The target is a DUF1934 domain-containing protein from Halanaerobium: MTKKVSIKLENEQKLINDQELQQFKNHYQGDFYLKNQKLYLSYQDDAEGIDGAQTILKIDPSQERVLLLRQDPAAMKQDFSSGSKKPGYFKTAYGEIKLAVKTKSLVMELEAESGLIEIDYQVYLGGELNAEHRLKINYKVVN

The starting design is a 68-residue minibinder: NVKPVSDEEFEEILKSKKGRLSSKEVMKLIIMAKGSKEQLKLLAAELKKEGVREYLPIIAYYYRKLNQ

Here is the predicted structure of the unmutated complex.
């Protein structure tokens, strides 16, 4: 059964050669559903520069894993698996940029119709560390 | 096929797209700018102002490659 959900994403980004911390906050209204014991948050990422691309967060508590998939035109895959470095990509009409995400910590506090997920991770491009991130996902089913 | 342009021409292009940067346009600008530290710096500054975070690591990557 699909329910409506309010999603708040907060991302702190530090580029490896930059002392400045960048902070981004986004709010979305989307869909929440359960499938095969995994939680799914689906929303349109309509922040400027993303062109309203459909994004899915697949949350797997049993595997301590979060998969972020965004569809064209700014397709992206980031696989957050606790303690692991996983391949991903950022794809556009002008080419694909392969990346890797190393998940330093992944903490979930999930309830029946709400949740908080915190992910500390690093982004690698060309085999080199390029950024460190703290992502906070806060969602609540709208009744 | 995206060709490089002068720093002055790039700055004019960036001004013309202020506040209207789509994901497709951002990647085009990165490919155009990847051979110029000045163009990469201008692009990064504009994206920071617009809150478009996910391209900044890519720009930083190309900027660092030019120092090698």
């Amino acid at each position: 059964m699909t329910k409506k959900v309010s999603i708040k994403l907060e991302n702190e980004q530090k580029l490896i050669n930059d002392q400045e911390l960048q902070q981004f906050k986004n709010h979305y209204q989307g869909d929440f559903y359960l499938k095969n014991q995994k939680l799914y948050l689906s929303y349109q990422d309509d922040a400027e520069g993303i062109d309203g691309a459909q994004t899915i967060l697949k949350i797997d508590p049993s595997q301590e894993r979060v998969l972020l998939l965004r569809q064209d035109p700014a397709a992206m895959k980031q696989d957050f698996s606790s303690g692991s470095k996983k391949p991903g990509y950022f794809k556009t009409a002008y080419g694909e940029i392969k990346l890797a995400v190393k998940t330093k910590s992944l903490v979930m506090e999930l309830e029946a119709e709400s949740g908080l997920i915190e992910i500390d991770y690093q982004v690698y491009l060309g085999g080199e560390l390029n950024a460190e991130h703290r992502l906070k996902i806060n969602y609540k089913v709208v009744n | 096929n995206v060709k490089p342009v002068s720093d002055e021409e790039f700055e004019e292009i960036l001004k013309s797209k202020k506040g209207r940067l789509s994901s497709k346009e951002v990647m085009k600008l990165i490919i155009m700018a990847k051979g110029s530290k000045e163009q990469l710096k201008l692009l990064a500054a504009e994206l920071k102002k617009e809150g478009v975070r996910e391209y900044l690591p890519i720009i930083a990557y190309y900027y660092r490659k030019l120092n090698q």

The site spans target strands and neighbouring loops. Binder helix 4 lies across the strands, meeting target Leu15, Phe24, Arg70, Phe90 and Ile97. Helix 2 rests against the target loop carrying Thr92 and Tyr94, while helix 3 faces acidic target residues, including Asp18 and Glu48. All structures and effects described here come from computational prediction and may not reflect real binding.

## Trial 1: positions 53 and 57

Is p.Arg53Ser + p.Pro57Val expected to increase the binder's affinity for the target?

Result: No; a large decrease is expected. In helix 4, Arg53 lies against target Asn11 and Phe24, and Pro57 against target Gln13, Leu15 and Ala131. The variant cannot be placed reliably, and the two effects cannot be separated. The starting design remains the running best.

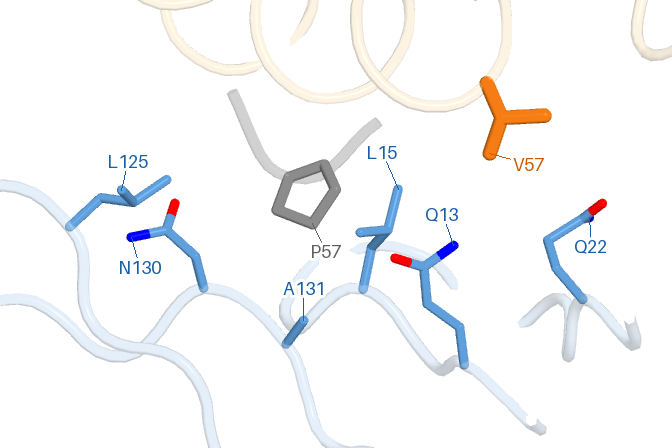
p.Pro57Val overlaid on the earlier pose near target Gln13, Leu15 and Ala131, with the old side chain grey, the new one orange and target residues blue. Throughout, dashed lines are the polar contacts of just the one model drawn; the text goes by what most predictions agree on, which may be fewer bonds.

## Trial 2: positions 53 and 64

Is this binder improved by p.Arg53Tyr + p.Arg64Asn?

Result: It appears not; predicted binding worsens. Both arginines belong to helix 4, and Arg64 forms a salt bridge with target Glu128. Neutral asparagine cannot replace that pairing, a plausible cost, although the new geometry is uncertain.

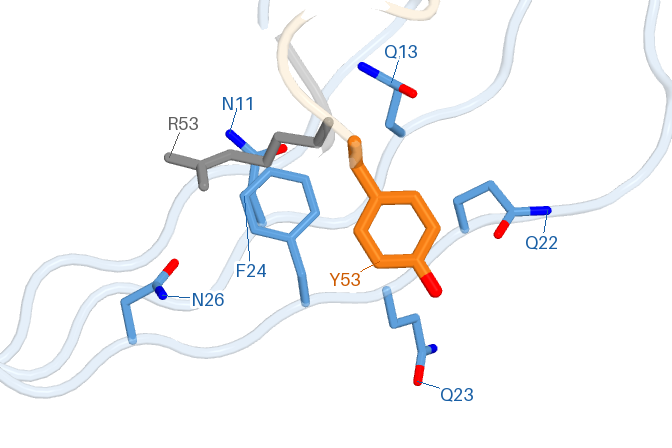
p.Arg53Tyr beside target Asn11, Gln13 and Phe24.

## Trial 3: positions 54 and 57

Does p.Glu54Asp + p.Pro57Leu favour or disfavour binding?

Result: It is predicted to disfavour binding. Glu54, in helix 4, touches target Ile50 and Phe90 and pairs with target Arg70. Aspartate may be too short, or leucine too bulky for proline's place, but no dependable pose emerges to settle this.

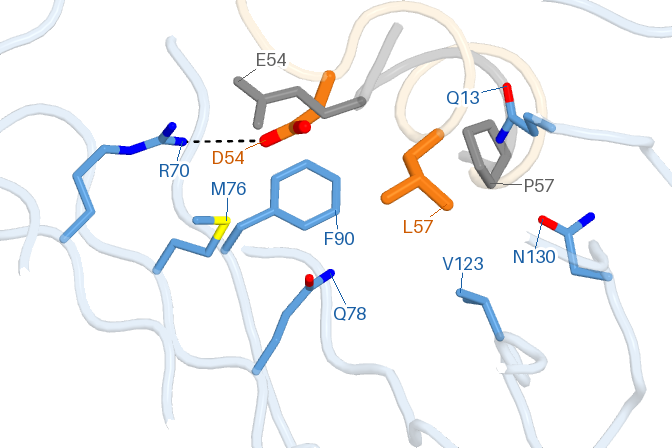
p.Glu54Asp + p.Pro57Leu among target Gln13, Arg70, Phe90 and Asn130.

## Trial 4: positions 50 and 53

Is it correct to say that the p.Glu50Tyr + p.Arg53Leu variant outperforms the running best?

Result: No; it is predicted to underperform. Replacing Glu50 in helix 3 removes a negative charge beside target Glu48. Losing binder Arg53 may outweigh any relief, though the variant's contacts are unresolved.

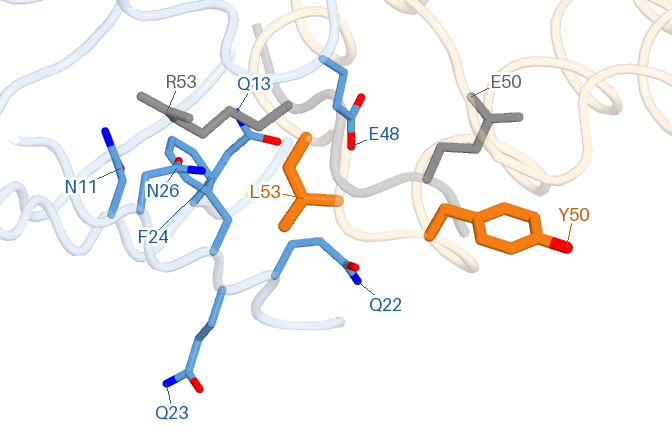
p.Glu50Tyr + p.Arg53Leu with target Asn11, Phe24 and Glu48.

## Trial 5: positions 56 and 68

Is p.Leu56Arg + p.Gln68Leu expected to increase affinity?

Result: No; a large decrease is expected. Leu56 in helix 4 meets target Leu15, whereas the binder's terminal Gln68 only grazes target Glu128. Putting a charge into a hydrophobic contact seems the likelier problem, but there is no trustworthy complex to confirm it.

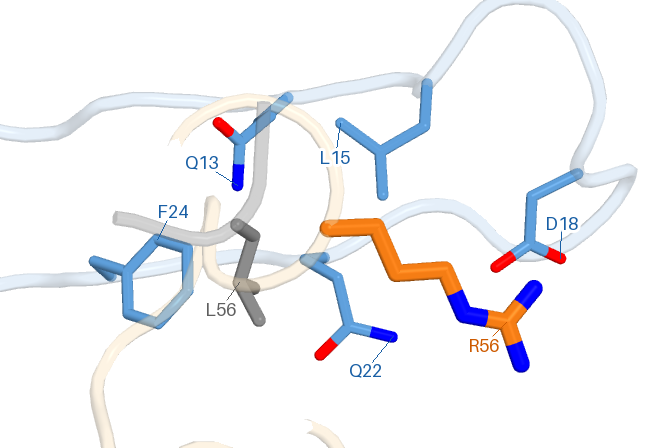
p.Leu56Arg overlaid on the earlier pose near target Leu15 and Gln22.

## Trial 6: positions 27 and 48

Is this binder improved by p.Met27Phe + p.Lys48Ala?

Result: It appears not; modelled binding worsens greatly. Met27 in helix 2 nestles against target Thr92, Tyr94 and Ile97, while Lys48 in helix 3 pairs with target Asp18 and Glu20. Alanine forfeits the charge, and a rigid ring may fit poorly where methionine bends. How the variant sits is unclear.

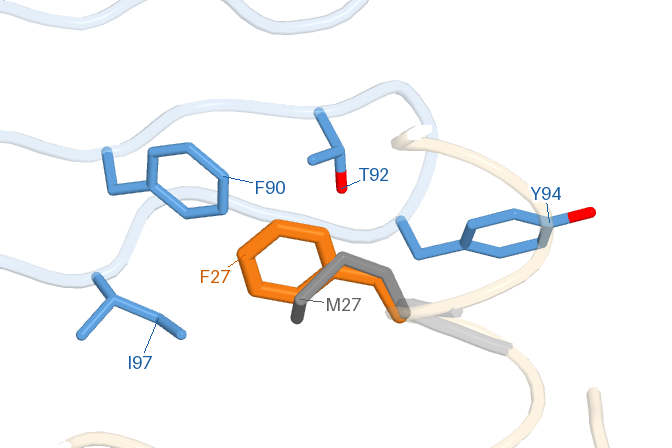
p.Met27Phe overlaid on the earlier pose near target Thr92, Tyr94 and Ile97.

## Trial 7: positions 23 and 27

Does p.Ser23Tyr + p.Met27Thr favour or disfavour binding?

Result: It is predicted to favour binding and becomes the running best. In helix 2, Tyr23 gives up serine's side-chain hydrogen bond to target Asp51, but reaches target Pro73 and Ala74 and hydrogen-bonds to the target backbone from Lys91 to Ala93. The smaller Thr27 keeps only target Thr92, perhaps leaving room for the ring. Binder Arg20 and Leu21 also gain hydrogen bonds to target Asp46 and Glu48, respectively.

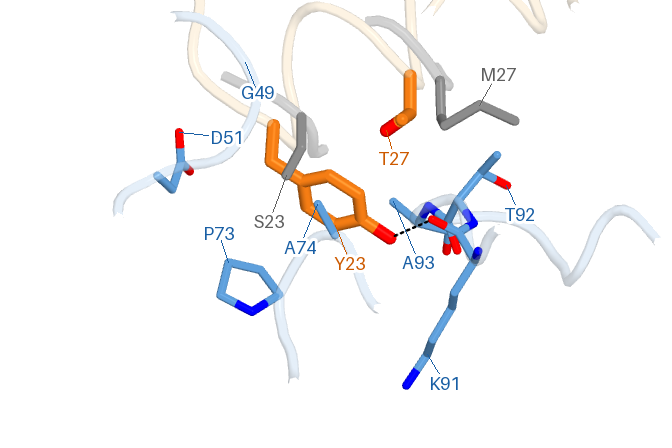
p.Ser23Tyr + p.Met27Thr with target Asp51, Pro73 and Thr92.

## Trial 8: position 27

Does the p.Thr27Met variant outperform the running best?

Result: No; it is predicted to underperform by a wide margin. Thr27 touches target Thr92, and restoring methionine leaves no convincing binding arrangement. Since methionine fits the starting design, the likely difficulty is crowding with binder Tyr23, one helical turn away.

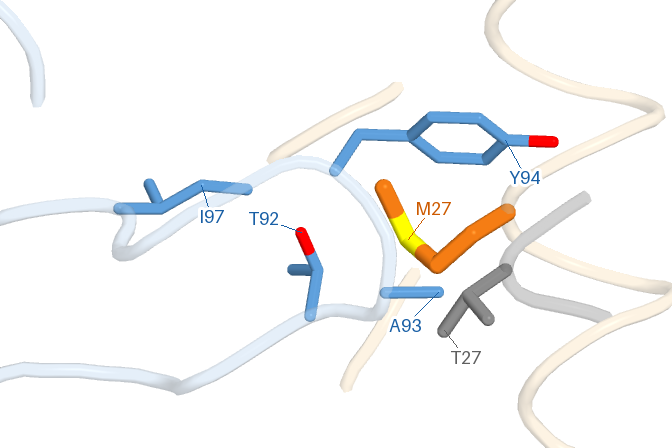
p.Thr27Met beside target Thr92, Tyr94 and Ile97.

## Trial 9: position 50

Is p.Glu50Arg expected to increase affinity?

Result: Yes, an increase is expected, and the substitution is carried forward. Binder Glu50 holds a negative charge near target Glu48; arginine instead lies against that residue and forms a salt bridge. Turning repulsion into attraction is the natural explanation.

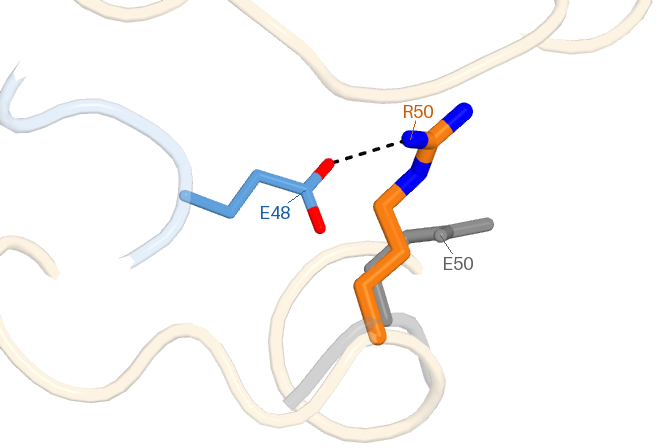
p.Glu50Arg beside target Glu48.

## Trial 10: positions 28 and 50

Is this binder improved by p.Lys28Arg + p.Arg50Gln?

Result: It appears not; predicted binding worsens sharply. Arg28 in helix 2 keeps lysine's contact with target Tyr94, but neutral Gln50 loses hold of target Glu48. Binder Arg20 and Leu21 also lose their hydrogen bonds to target Asp46 and Glu48. This points towards the missing salt bridge, without clearing Arg28.

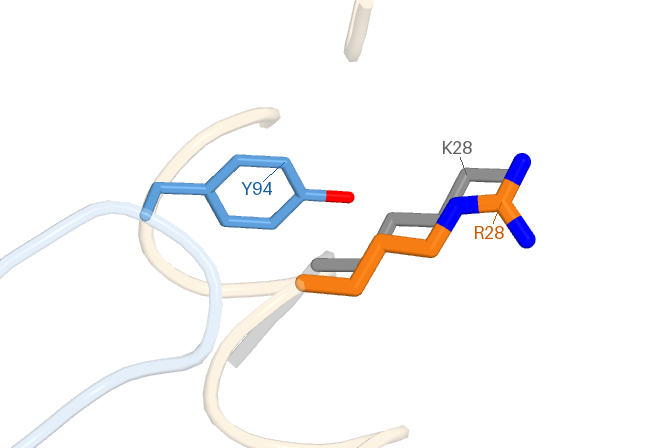
p.Lys28Arg beside target Tyr94.

## Trial 11: position 48

Does p.Lys48Asn favour or disfavour binding?

Result: It is predicted to disfavour binding strongly. Binder Lys48 rests on target Gln22 and pairs with target Asp18 and Glu20. The variant's placement is uncertain, but asparagine is short and neutral, like the alanine in trial 6, suggesting that this acidic patch needs a long, positive side chain.

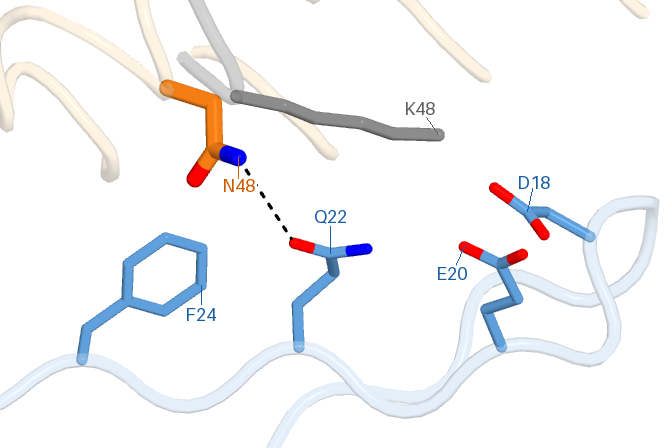
p.Lys48Asn near target Asp18, Glu20 and Gln22.

## Trial 12: positions 22 and 28

Is it correct to say that p.Ser22Arg + p.Lys28Ser outperforms the running best?

Result: No; it is predicted to underperform. Binder loop position 22 only brushes the target with either side chain, and Ser28 still meets target Tyr94. Binder Glu54 loses contact with target Met76, but the local contacts offer no clear explanation.

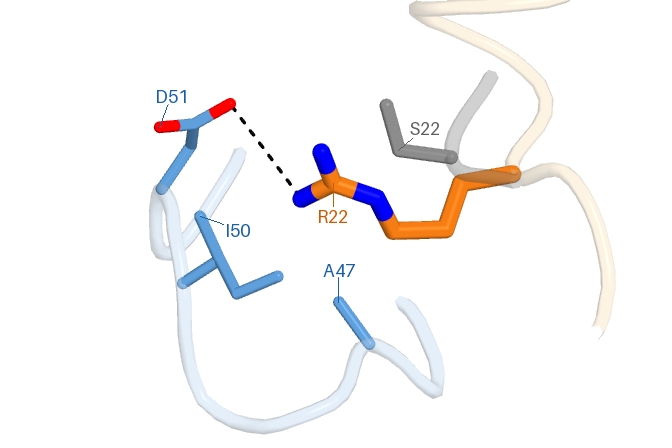
p.Ser22Arg near target Ala47 and Asp51, with the old binder overlaid on the new pose.

## Trial 13: position 53

Is p.Arg53Lys expected to increase affinity?

Result: No; a decrease is expected. Lysine retains the charge and the contacts with target Asn11 and Phe24, while target Asn130 trades contact with binder Tyr61 for a hydrogen bond to the backbone of binder Pro57. Arginine's broad, flat end may suit this strand surface better, consistent with the earlier replacements here.

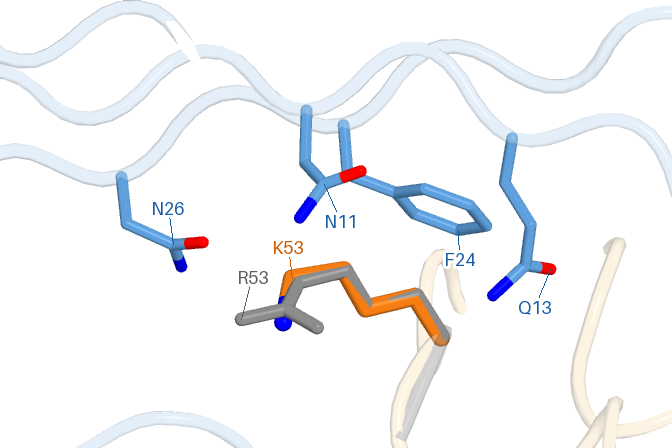
p.Arg53Lys beside target Asn11 and Phe24.

## Trial 14: positions 21 and 63

Is this binder improved by p.Leu21Val + p.Tyr63His?

Result: It appears not; predicted binding is about the same, and neither substitution is kept. Binder loop residue 21 hydrogen-bonds to target Glu48 and Gly49 through its backbone, which valine preserves. Tyr63 in helix 4 scarcely reaches target Asn17, so probably has little to lose.

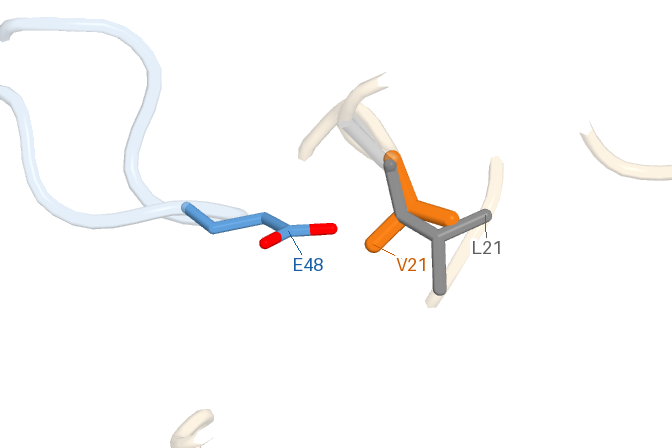
p.Leu21Val beside target Glu48.

## Trial 15: position 23

Does p.Tyr23Ser favour or disfavour binding?

Result: It is predicted to favour binding and becomes the running best. Serine abandons the ring's contacts around target Pro73 and Thr92 but restores the side-chain hydrogen bond to target Asp51. Binder Arg53 also gains a hydrogen bond to target Asn26, while nearing the like-charged target Arg70. The contacts do not fully explain the gain; a small polar group may fit with less strain.

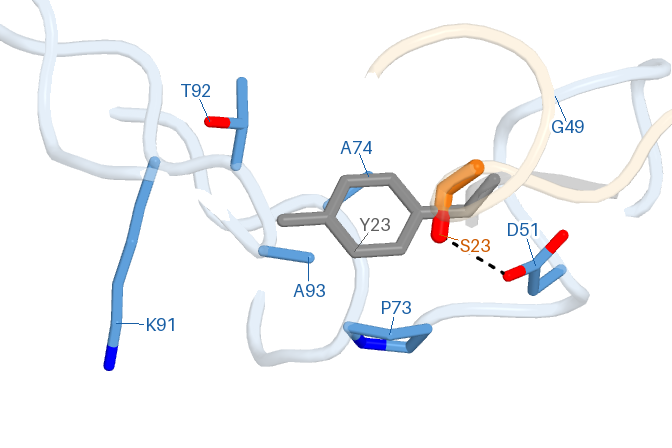
p.Tyr23Ser with target Asp51, Pro73 and Thr92.

## Trial 16: positions 26 and 27

Does the p.Val26Ile + p.Thr27Met variant outperform the running best?

Result: Yes, it is predicted to, and both substitutions are kept. In helix 2, residue 26 still only skims target Gly49, and Met27 meets target Thr92 and Tyr94, as threonine does in the preceding design. Binder Lys24 and Tyr61 gain contacts with target Ala93 and Asn130, respectively. Unlike in trial 8, methionine has the small Ser23 nearby, which may give it room, although Ile26 could also contribute.

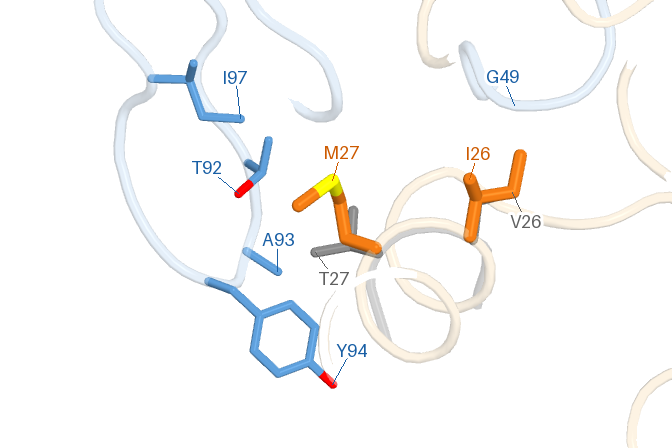
p.Val26Ile + p.Thr27Met near target Gly49, Thr92 and Tyr94.

## Trial 17: positions 23 and 58

Is p.Ser23Phe + p.Ile58Leu expected to increase affinity?

Result: No; a decrease is expected. Phe23 covers much the same surface as tyrosine but has no hydroxyl for hydrogen bonding, and binder Val2 and Met27 lose touch with target Tyr94. Leu58 in helix 4 retains contact with target Phe90 and Ile97. Crowding between a ring and Met27 is again plausible, though not isolated.

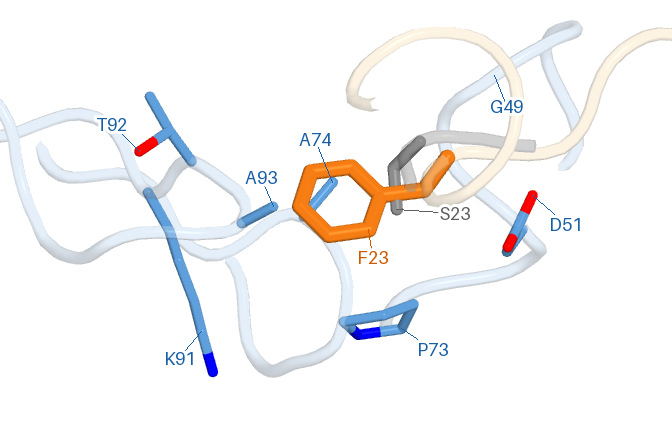
p.Ser23Phe with target Asp51, Pro73 and Thr92.

## What the predictions favour

The best design overall comes from trial 16: NVKPVSDEEFEEILKSKKGRLSSKEIMKLIIMAKGSKEQLKLLAAELKKRGVREYLPIIAYYYRKLNQ

It differs from the start only by p.Val26Ile + p.Glu50Arg, yet is predicted to bind far better.

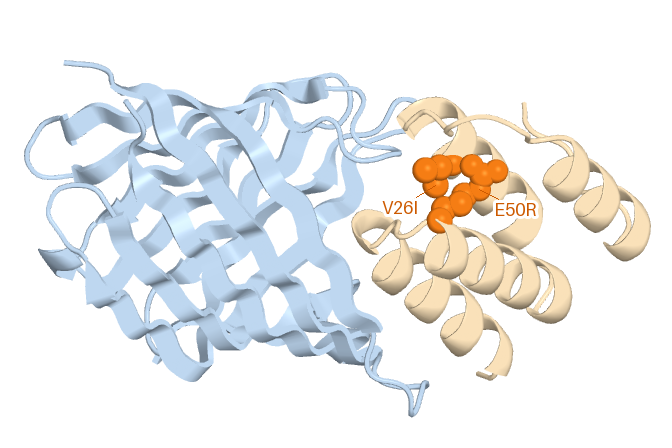
The whole final complex, with the target pale blue, the binder pale orange, and binder Ile26 and Arg50 as orange spheres.

The predictions favour a helix that covers the target's strands with nonpolar surface: binder Leu56 and Pro57 on target Leu15, Tyr55 and Ile58 on target Phe90, and Tyr61 on target Leu125. At binder position 53, over target Asn11 and Phe24, arginine is preferred even to lysine.

Around this core, they favour long side chains of complementary charge. Binder Lys48, Arg50 and Arg64 pair with target Asp18, Glu48 and Glu128, respectively, and binder Glu54 with target Arg70. The evidence is clearest at binder positions 48 and 50, each tested alone.

At the target's loops, they favour backbone hydrogen bonds from binder residue 21, a small hydroxyl at 23 for target Asp51, and flexible Met27, accompanied by Ile26, against target Thr92 and Tyr94. They argue against an acid facing target Glu48, short neutral replacements for binder Lys48, and an aromatic residue at 23 alongside Met27. Less certainly, since the substitutions come in pairs, they also discourage placing a charge at binder position 56 or replacing Pro57.